# Tuning a minibinder against profilin

The target was profilin: MSWQAYVDNLVGSGKVDKAAIFSRAGDSVWCTTSGFSVAPAEVLELAKGFDDPSPLQAGGLHIAGQKYFLLRADDRSIYGKHEQSGIIAVRTGQAIIVGHYPEGVQPGEATKVVEALGDYLINANY

The starting binder was: GEESEEERRERNARKFERFMERASRRGESPEEAYERYLERLKRKGRPTGNYFLFFLAYAKKAKKKKKKKKQ

The predicted pose of the binder on its target:
């Protein structure tokens, strides 16, 4: 399955409306769904947050021009919220998966599918 | 009786898993089988939203079975 197919299937689940996969270092875009443009500085900020969440705790997370309040950050997962929408980011051995859920989607359902893809990629040595 | 949403999801997950196992015995790749199942659901006008999660769960179980066989 191609990288693009993973993000397209995340959106096809109905739990995520936009998604992308970046290199673990946050320095390249492997794939993204149409219209979802996360700026290089935003990706780098996110990537660093998995190792040191202090800047995200202080200033929030920025994705595609939108600020999200940090809900959780550890070495594996970073969650952010803006009103009734949010971000689920999961880091694997080689990649960072980012999914956005819109208003009307239960955040736990978005979390479940993005985390499950993270597990799948980890088990495939990505 | 009335089937709960959770019970329906579990039943659908079991049906999907059996389909994937049959496809595997015929030499079809998991990704090809998954896409074929989704297309069948779409043609019948049936919901597809849970099936990526079912596919990811199937792949996880299949790897566990392979590891046990190698022991």
């Amino acid at each position: 399955m191609s990288w693009q197919a993973y993000v397209d299937n995340l959106v096809g689940s109905g739990k995520v409306d936009k998604a992308a996969i970046f290199s673990r270092a946050g320095d390249s875009v492997w794939c993204t769904t149409s219209g979802f443009s996360v700026a290089p500085a935003e990706v780098l900020e996110l990537a660093k947050g998995f190792d040191d969440p202090s800047p995200l705790q202080a200033g929030g997370l920025h994705i595609a021009g939108q600020k999200y309040f940090l809900l959780r950050a550890d070495d594996r997962s970073i969650y952010g919220k803006h009103e009734q929408s949010g971000i689920i980011a999961v880091r694997t051995g080689q990649a960072i998966i980012v999914g956005h859920y819109p208003e009307g989607v239960q955040p736990g359902e978005a979390t479940k599918v993005v985390e499950a893809l993270g597990d799948y990629l980890i088990n495939a040595n990505y | 009786g009335e089937e709960s949403e959770e019970e329906r999801r579990e039943r659908n997950a079991r049906k999907f898993e059996r389909f994937m196992e049959r496809a595997s015995r015929r030499g079809e790749s998991p990704e090809e089988a998954y896409e074929r199942y989704l297309e069948r659901l779409k043609r019948k006008g049936r919901p597809t939203g849970n099936y990526f999660l079912f596919f990811l769960a199937y792949a996880k179980k299949a790897k566990k079975k392979k590891k046990k066989k190698k022991q």

All structures and binding effects described here were computed, and none was measured in a laboratory.

## The contacts around target N9, S13 and L117

Step 1 made two changes to the binder, L38N and F52L. On its second helix, L38 only grazed target N9, while F52, on the third, lay against target N9 and L10. Due to this pair, the predicted interaction was badly undermined, and the starting design remained the parent. No reliable pose emerged, so I can only suspect that leucine covered less of the surface than the ring had.

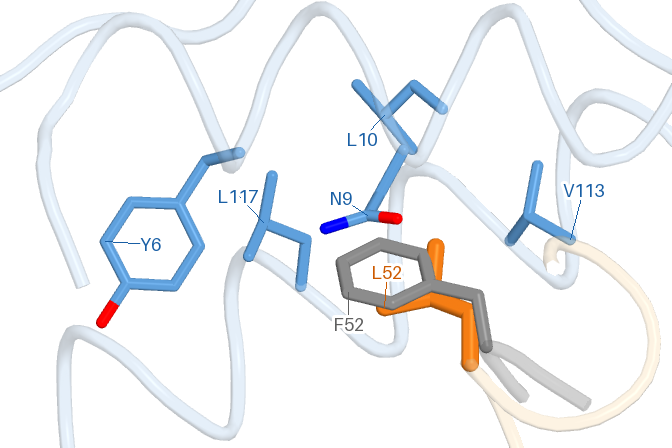
Binder F52L beside target Y6, N9, L10, V113 and L117, with the old side chain gray, the new one orange and the target residues blue. Throughout, dashed lines are the polar contacts of just the one model drawn; the text goes by what most predictions agree on, which may be fewer bonds.

Step 2 combined T48K, G49S and L56I. Loop residues T48 and G49 brushed target G12, with G49 also skimming S13, while L56 sat against target A116, L117 and Y120. With these changes on the binder, predicted binding was far down on the parent, which was kept. The complex could not be modelled with confidence. Isoleucine branches close to the backbone and may have fitted poorly, though no change was isolated.

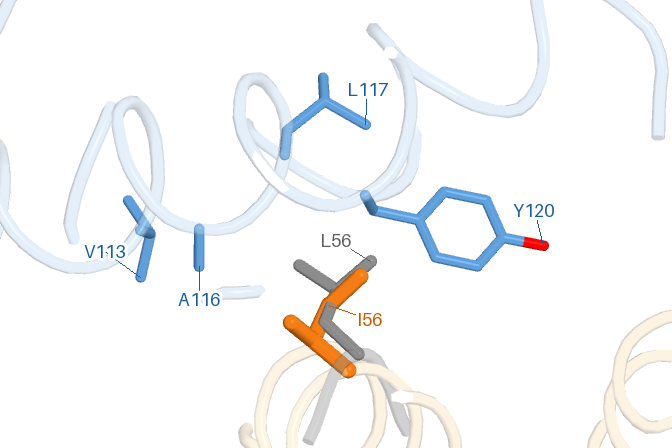
Binder L56I with target V113, A116, L117 and Y120.

Step 3 tried L38K and F52A, again replacing the leucine near target N9 and the ring on N9 and L10. My read of the prediction was a probable large loss in affinity, and the parent stayed. There was no trustworthy pose to inspect, but alanine would remove most of the hydrophobic surface that F52 offered.

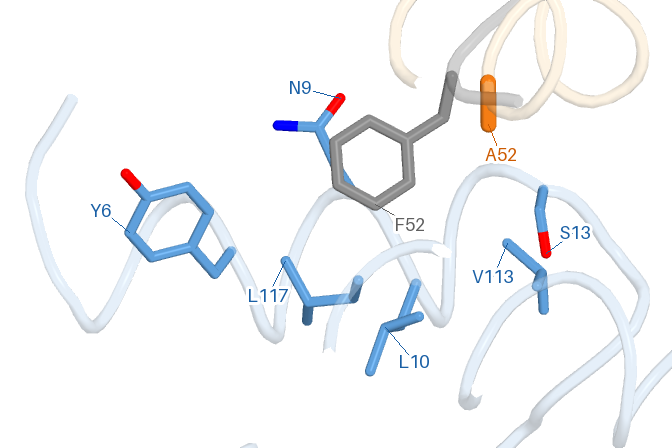
Binder F52A, laid onto the parent's pose, near target N9, L10, V113 and L117.

Step 4 paired G49Q, at the light loop contact with target G12 and S13, with L56W, at the leucine on target A116, L117 and Y120. The consequence was greatly weakened binding in the model, so neither was kept. The binder found no convincing placement, perhaps because tryptophan was too bulky for the space.

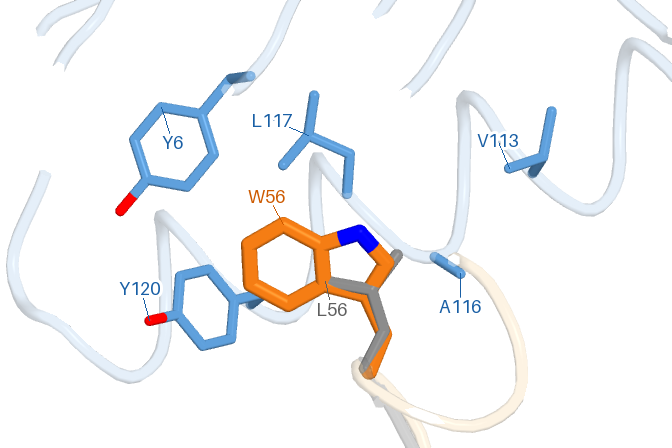
Binder L56W, overlaid on the parent's pose, with target Y6, A116, L117 and Y120.

## The loop and the third helix

Step 5 introduced E10P and G49S. Binder E10, in the first helix, had no lasting target contact, and G49 just reached target G12 and S13. Predicted binding of profilin after these changes improved, and this design became the parent.

S49 now rested on target S13. Elsewhere, binder E31 gained hydrogen bonds to target Y6 and the backbone of M1, and binder K60 formed a salt bridge with target D119. A small side chain may have filled a gap at the loop and settled the binder, though I cannot separate that from E10P. G49S had also been present in step 2, which shifts suspicion there toward T48K or L56I.

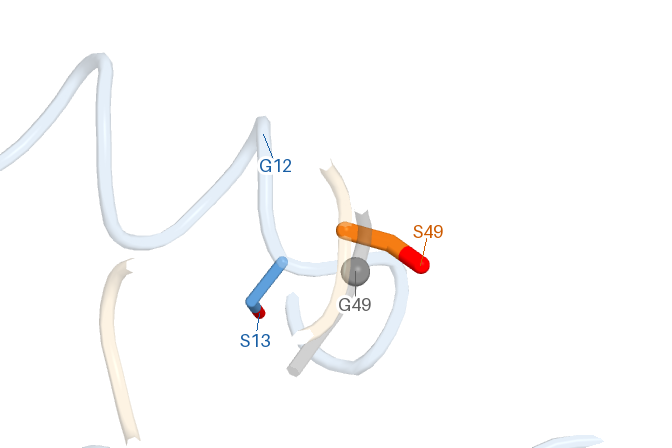
Binder G49S beside target G12 and S13.

Step 6 made G1S, P10A and K63A. Only K63 had steadily engaged the target, lying against N123 and hydrogen bonding to its backbone. The predicted interaction was essentially undisturbed by these changes, and the parent was retained. A63 still touched N123 without the hydrogen bond, which suggests that the bond contributed little. Proline at binder position 10 also looked dispensable.

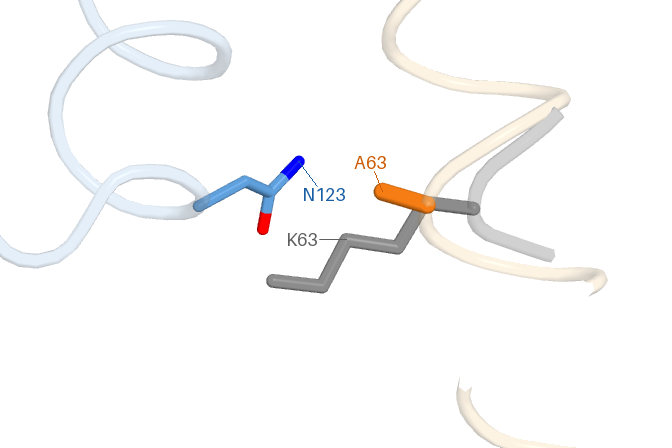
Binder K63A next to target N123.

Step 7 changed two third-helix residues through L53V and F55S. L53 had leaned on target K112 and V113, and F55 on target Y120. With this pair on the binder, computed binding fell far below the parent's, and both changes were dropped. No dependable pose remained. A small polar serine would be a poor substitute for a ring against tyrosine, although this step alone could not apportion the loss.

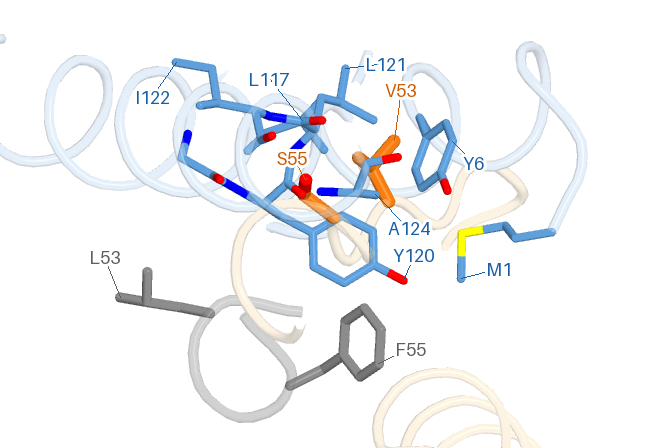
Binder L53V and F55S, laid onto the parent's pose, with target M1, Y6, L117 and Y120 among the residues shown.

Step 8 put L53V together with E35K and K63L. In the parent, E35 grazed target M1, L53 met K112 and V113, and K63 bonded to the N123 backbone. I read this as probably no real difference in predicted affinity, and the parent stood.

V53 kept target V113, K35 made no steady contact, and L63 lay on target Y120 and A124. Binder K60 now touched target N123, and binder K67 hydrogen bonded to that residue's backbone. Meanwhile, binder E31 lost its bonds to target Y6 and Y120, and binder Y34 left target M1. These gains and losses may have cancelled. Since valine was tolerated here, F55S was the likelier cause of the loss in step 7.

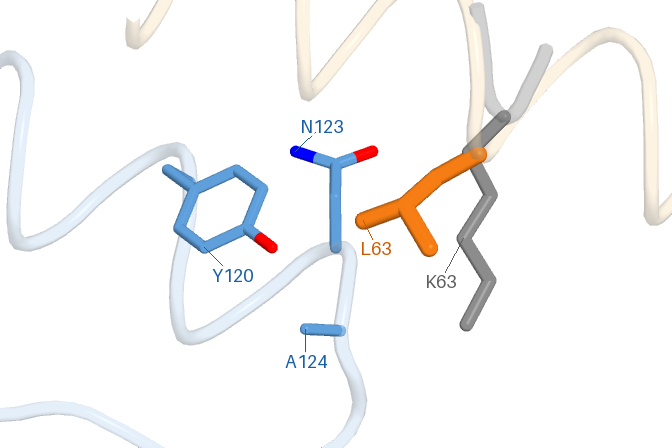
Binder K63L with target Y120, N123 and A124, the parent laid onto the new pose.

## The hydrogen bonds and their hydrophobic neighbours

Step 9 combined E31W, F52W and K60H. E31 had hydrogen bonded to target Y6, Y120 and the M1 backbone, F52 covered target N9 and L10, and K60 paired with target D119. The predicted consequence was much weaker binding, and the variant was set aside. Its pose was uncertain, but each change had a plausible cost. Tryptophan cannot accept hydrogen bonds as a carboxylate does, a larger ring might crowd position 52, and a mostly neutral histidine is a poor salt-bridge partner.

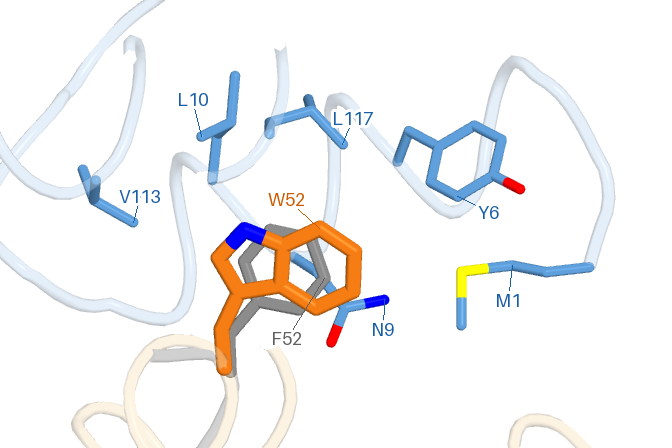
Binder F52W, placed on the parent's pose, near target Y6, N9, L10 and L117.

Step 10 tried E31D and L56F, shortening the glutamate that bonded to target M1, Y6 and Y120 and enlarging the leucine on target A116, L117 and Y120. Modelled binding deteriorated sharply after these changes, leaving the parent in place.

D31 held on to M1 but reached neither tyrosine. F56 touched the same residues as the leucine had, and binder F52 gained target Y6, yet the salt bridge from binder K60 to target D119 disappeared. I suspect that aspartate was too short, that the new ring displaced the helix, or both. Keeping the same neighbours does not guarantee the same fit.

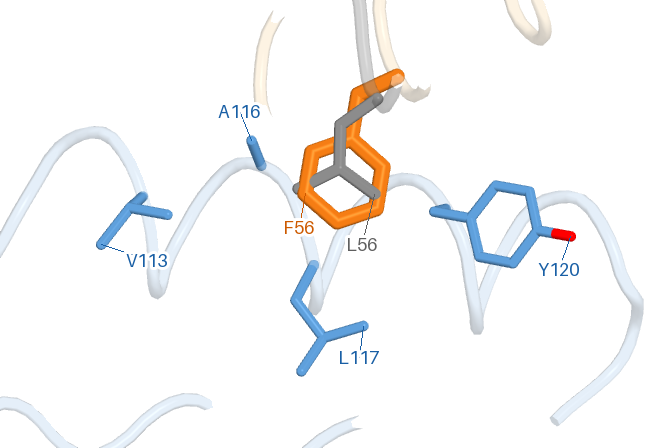
Binder L56F against target V113, A116, L117 and Y120.

Step 11 made Y34H and S49I. Y34, on the second helix, had lain against target M1 and N9 and hydrogen bonded to N9, while S49 rested on target S13. Due to these changes, the computed interaction was severely undermined, and neither was carried forward. With no credible pose, two explanations stayed open: histidine may have lacked tyrosine's reach, or isoleucine may have overfilled the space beside the loop.

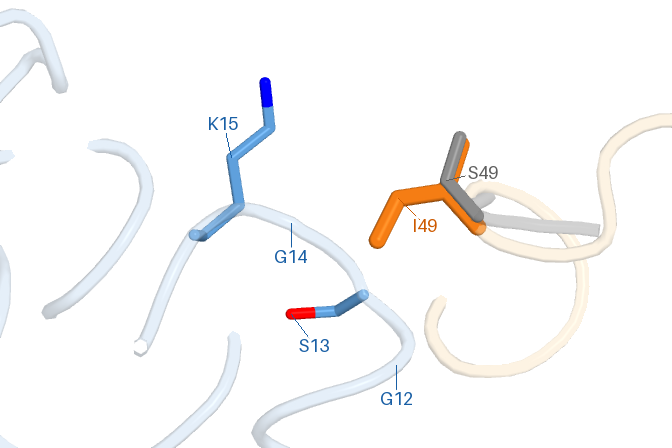
Binder S49I, laid onto the parent's pose, beside target G12, S13, G14 and K15.

Step 12 paired E35T with L53F. E35 had only brushed target M1, whereas L53 sat on target K112 and V113. With these on the binder, predicted binding was well down, a large loss that left the parent unchanged. T35 had no stable contact, and F53 touched K112 and A116 but no longer V113. Both leucine and the tolerated valine had reached V113, so the ring probably fitted badly, though threonine's low helix propensity could also have contributed.

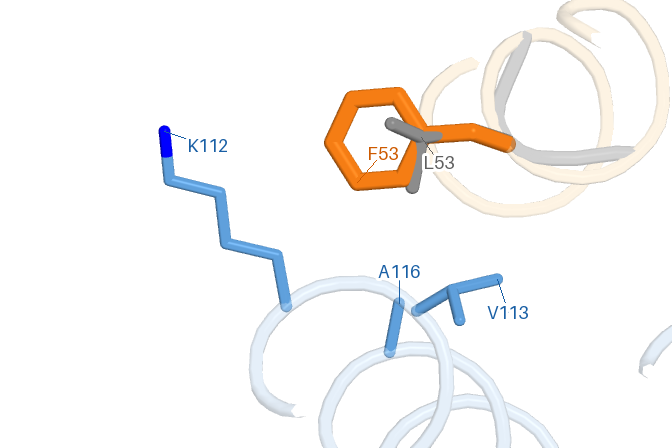
Binder L53F with target K112, V113 and A116.

Step 13 brought in E35F, F52T and L53Y. The old residues had, respectively, skimmed target M1, covered N9 and L10, and met K112 and V113. My read of the model was that affinity probably fell a long way, and the parent was kept. The binder could not be placed reliably. Shrinking position 52 while enlarging 53 may have spoiled the shape of the helix face.

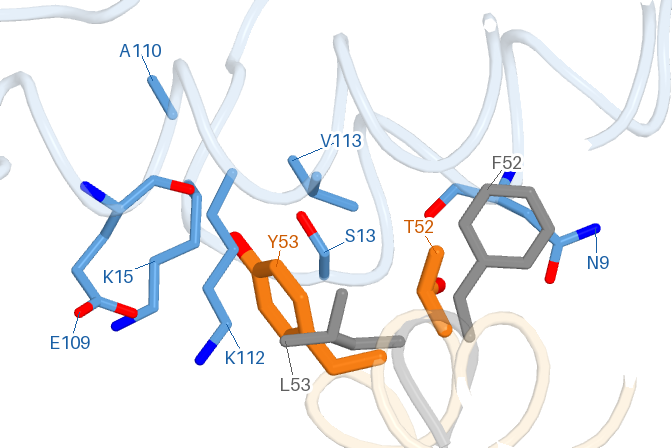
Binder F52T and L53Y, overlaid on the parent's pose, near target N9, S13, K112 and V113.

Step 14 used F52S and L56V, replacing the ring on target N9 and L10 and the leucine on target A116, L117 and Y120. The consequence was far weaker predicted binding, and both were discarded. No well-defined complex resulted, plausibly because the smaller side chains buried too little hydrophobic surface.

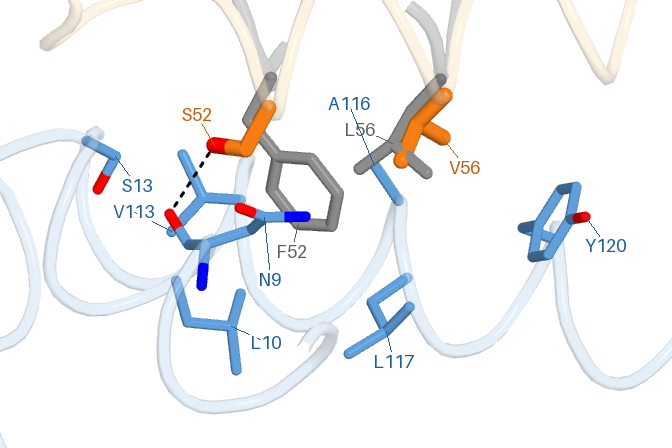
Binder F52S and L56V with target N9, L10, A116, L117 and Y120.

## The margins of the interface

Step 15 made L38M, K44Q and K61R. L38 lightly touched target N9, and neither lysine had a persistent target contact. Predicted binding after these changes improved, and the variant became the parent. M38 still only grazed N9, and Q44 and R61 made no steady contact, so the contacts do not explain the gain.

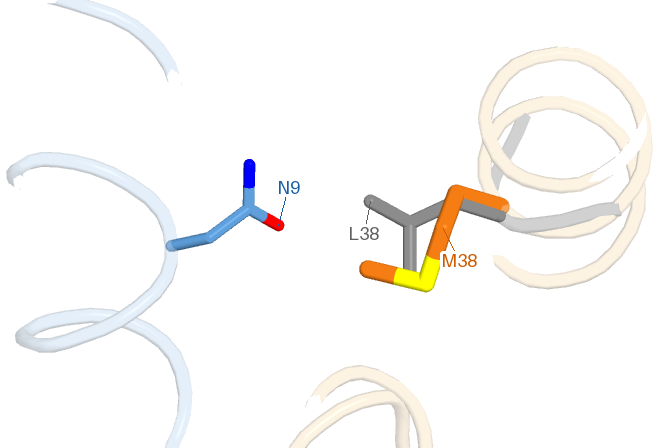
Binder L38M beside target N9.

Step 16 tested the loop changes S29P and R46L along with the reversion R61K. None of the old residues steadily touched profilin. The modelled interaction was largely undisturbed, and the parent stayed. The new residues likewise made no lasting contact. Binder R9 no longer sat close to the similarly charged target K112, with no evident benefit. The result hints that arginine at 61 was not essential to the preceding gain.

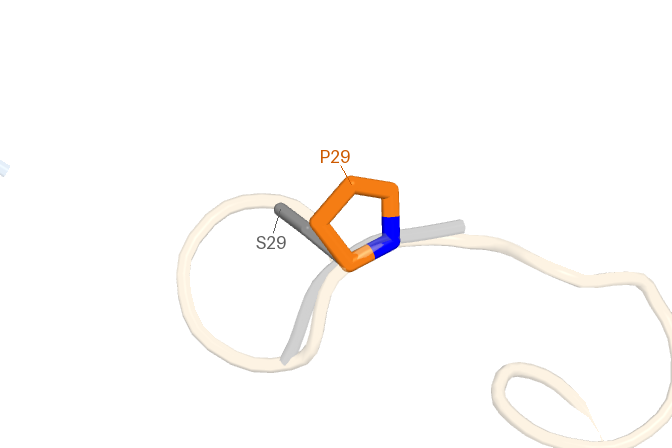
Binder S29P, with no target residue close enough to be drawn.

## The whole interface

The best design came from step 15 and carried E10P, L38M, K44Q, G49S and K61R. Its predicted binding was far better than that of the starting binder, and its interface was modelled with confidence.

Its sequence was: GEESEEERRPRNARKFERFMERASRRGESPEEAYERYMERLKRQGRPTSNYFLFFLAYAKRAKKKKKKKKQ

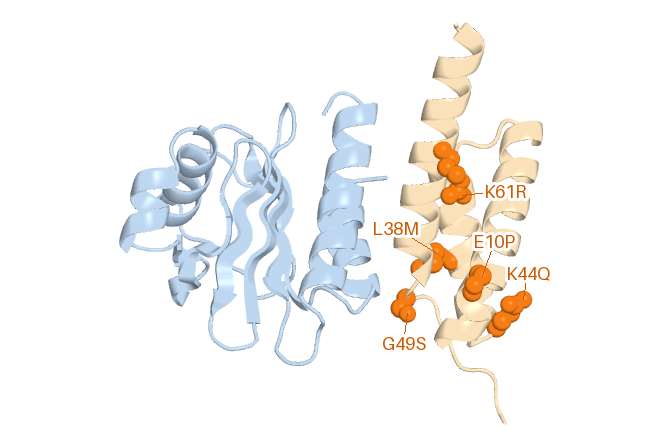
The final complex, with profilin pale blue, the binder pale orange and the side chains that differ from the start as orange spheres.

The predictions favored a closely fitted hydrophobic face on the binder's third helix: phenylalanine at 52 on target N9 and L10, leucine or possibly valine at 53 on V113, leucine at 56 on A116, L117 and Y120, and phenylalanine at 55 and alanine at 59 on Y120. Around that face, they favored a glutamate at 31 long enough to reach target M1, Y6 and Y120, a tyrosine at 34 bonding to N9, a small serine at 49 against S13, and a lysine at 60 opposite D119. Binder position 63 was more forgiving, accepting alanine or leucine.

They disfavored aromatic rings at binder position 53, serine at 55, bulky residues at 49, and every replacement tried at 31, 52 or 56, whether larger, smaller or differently branched. Because the changes always came in groups, these preferences remain inferences. Taken together, the predictions favored preserving the central hydrophobic shape and its polar anchors while making modest changes around the edge.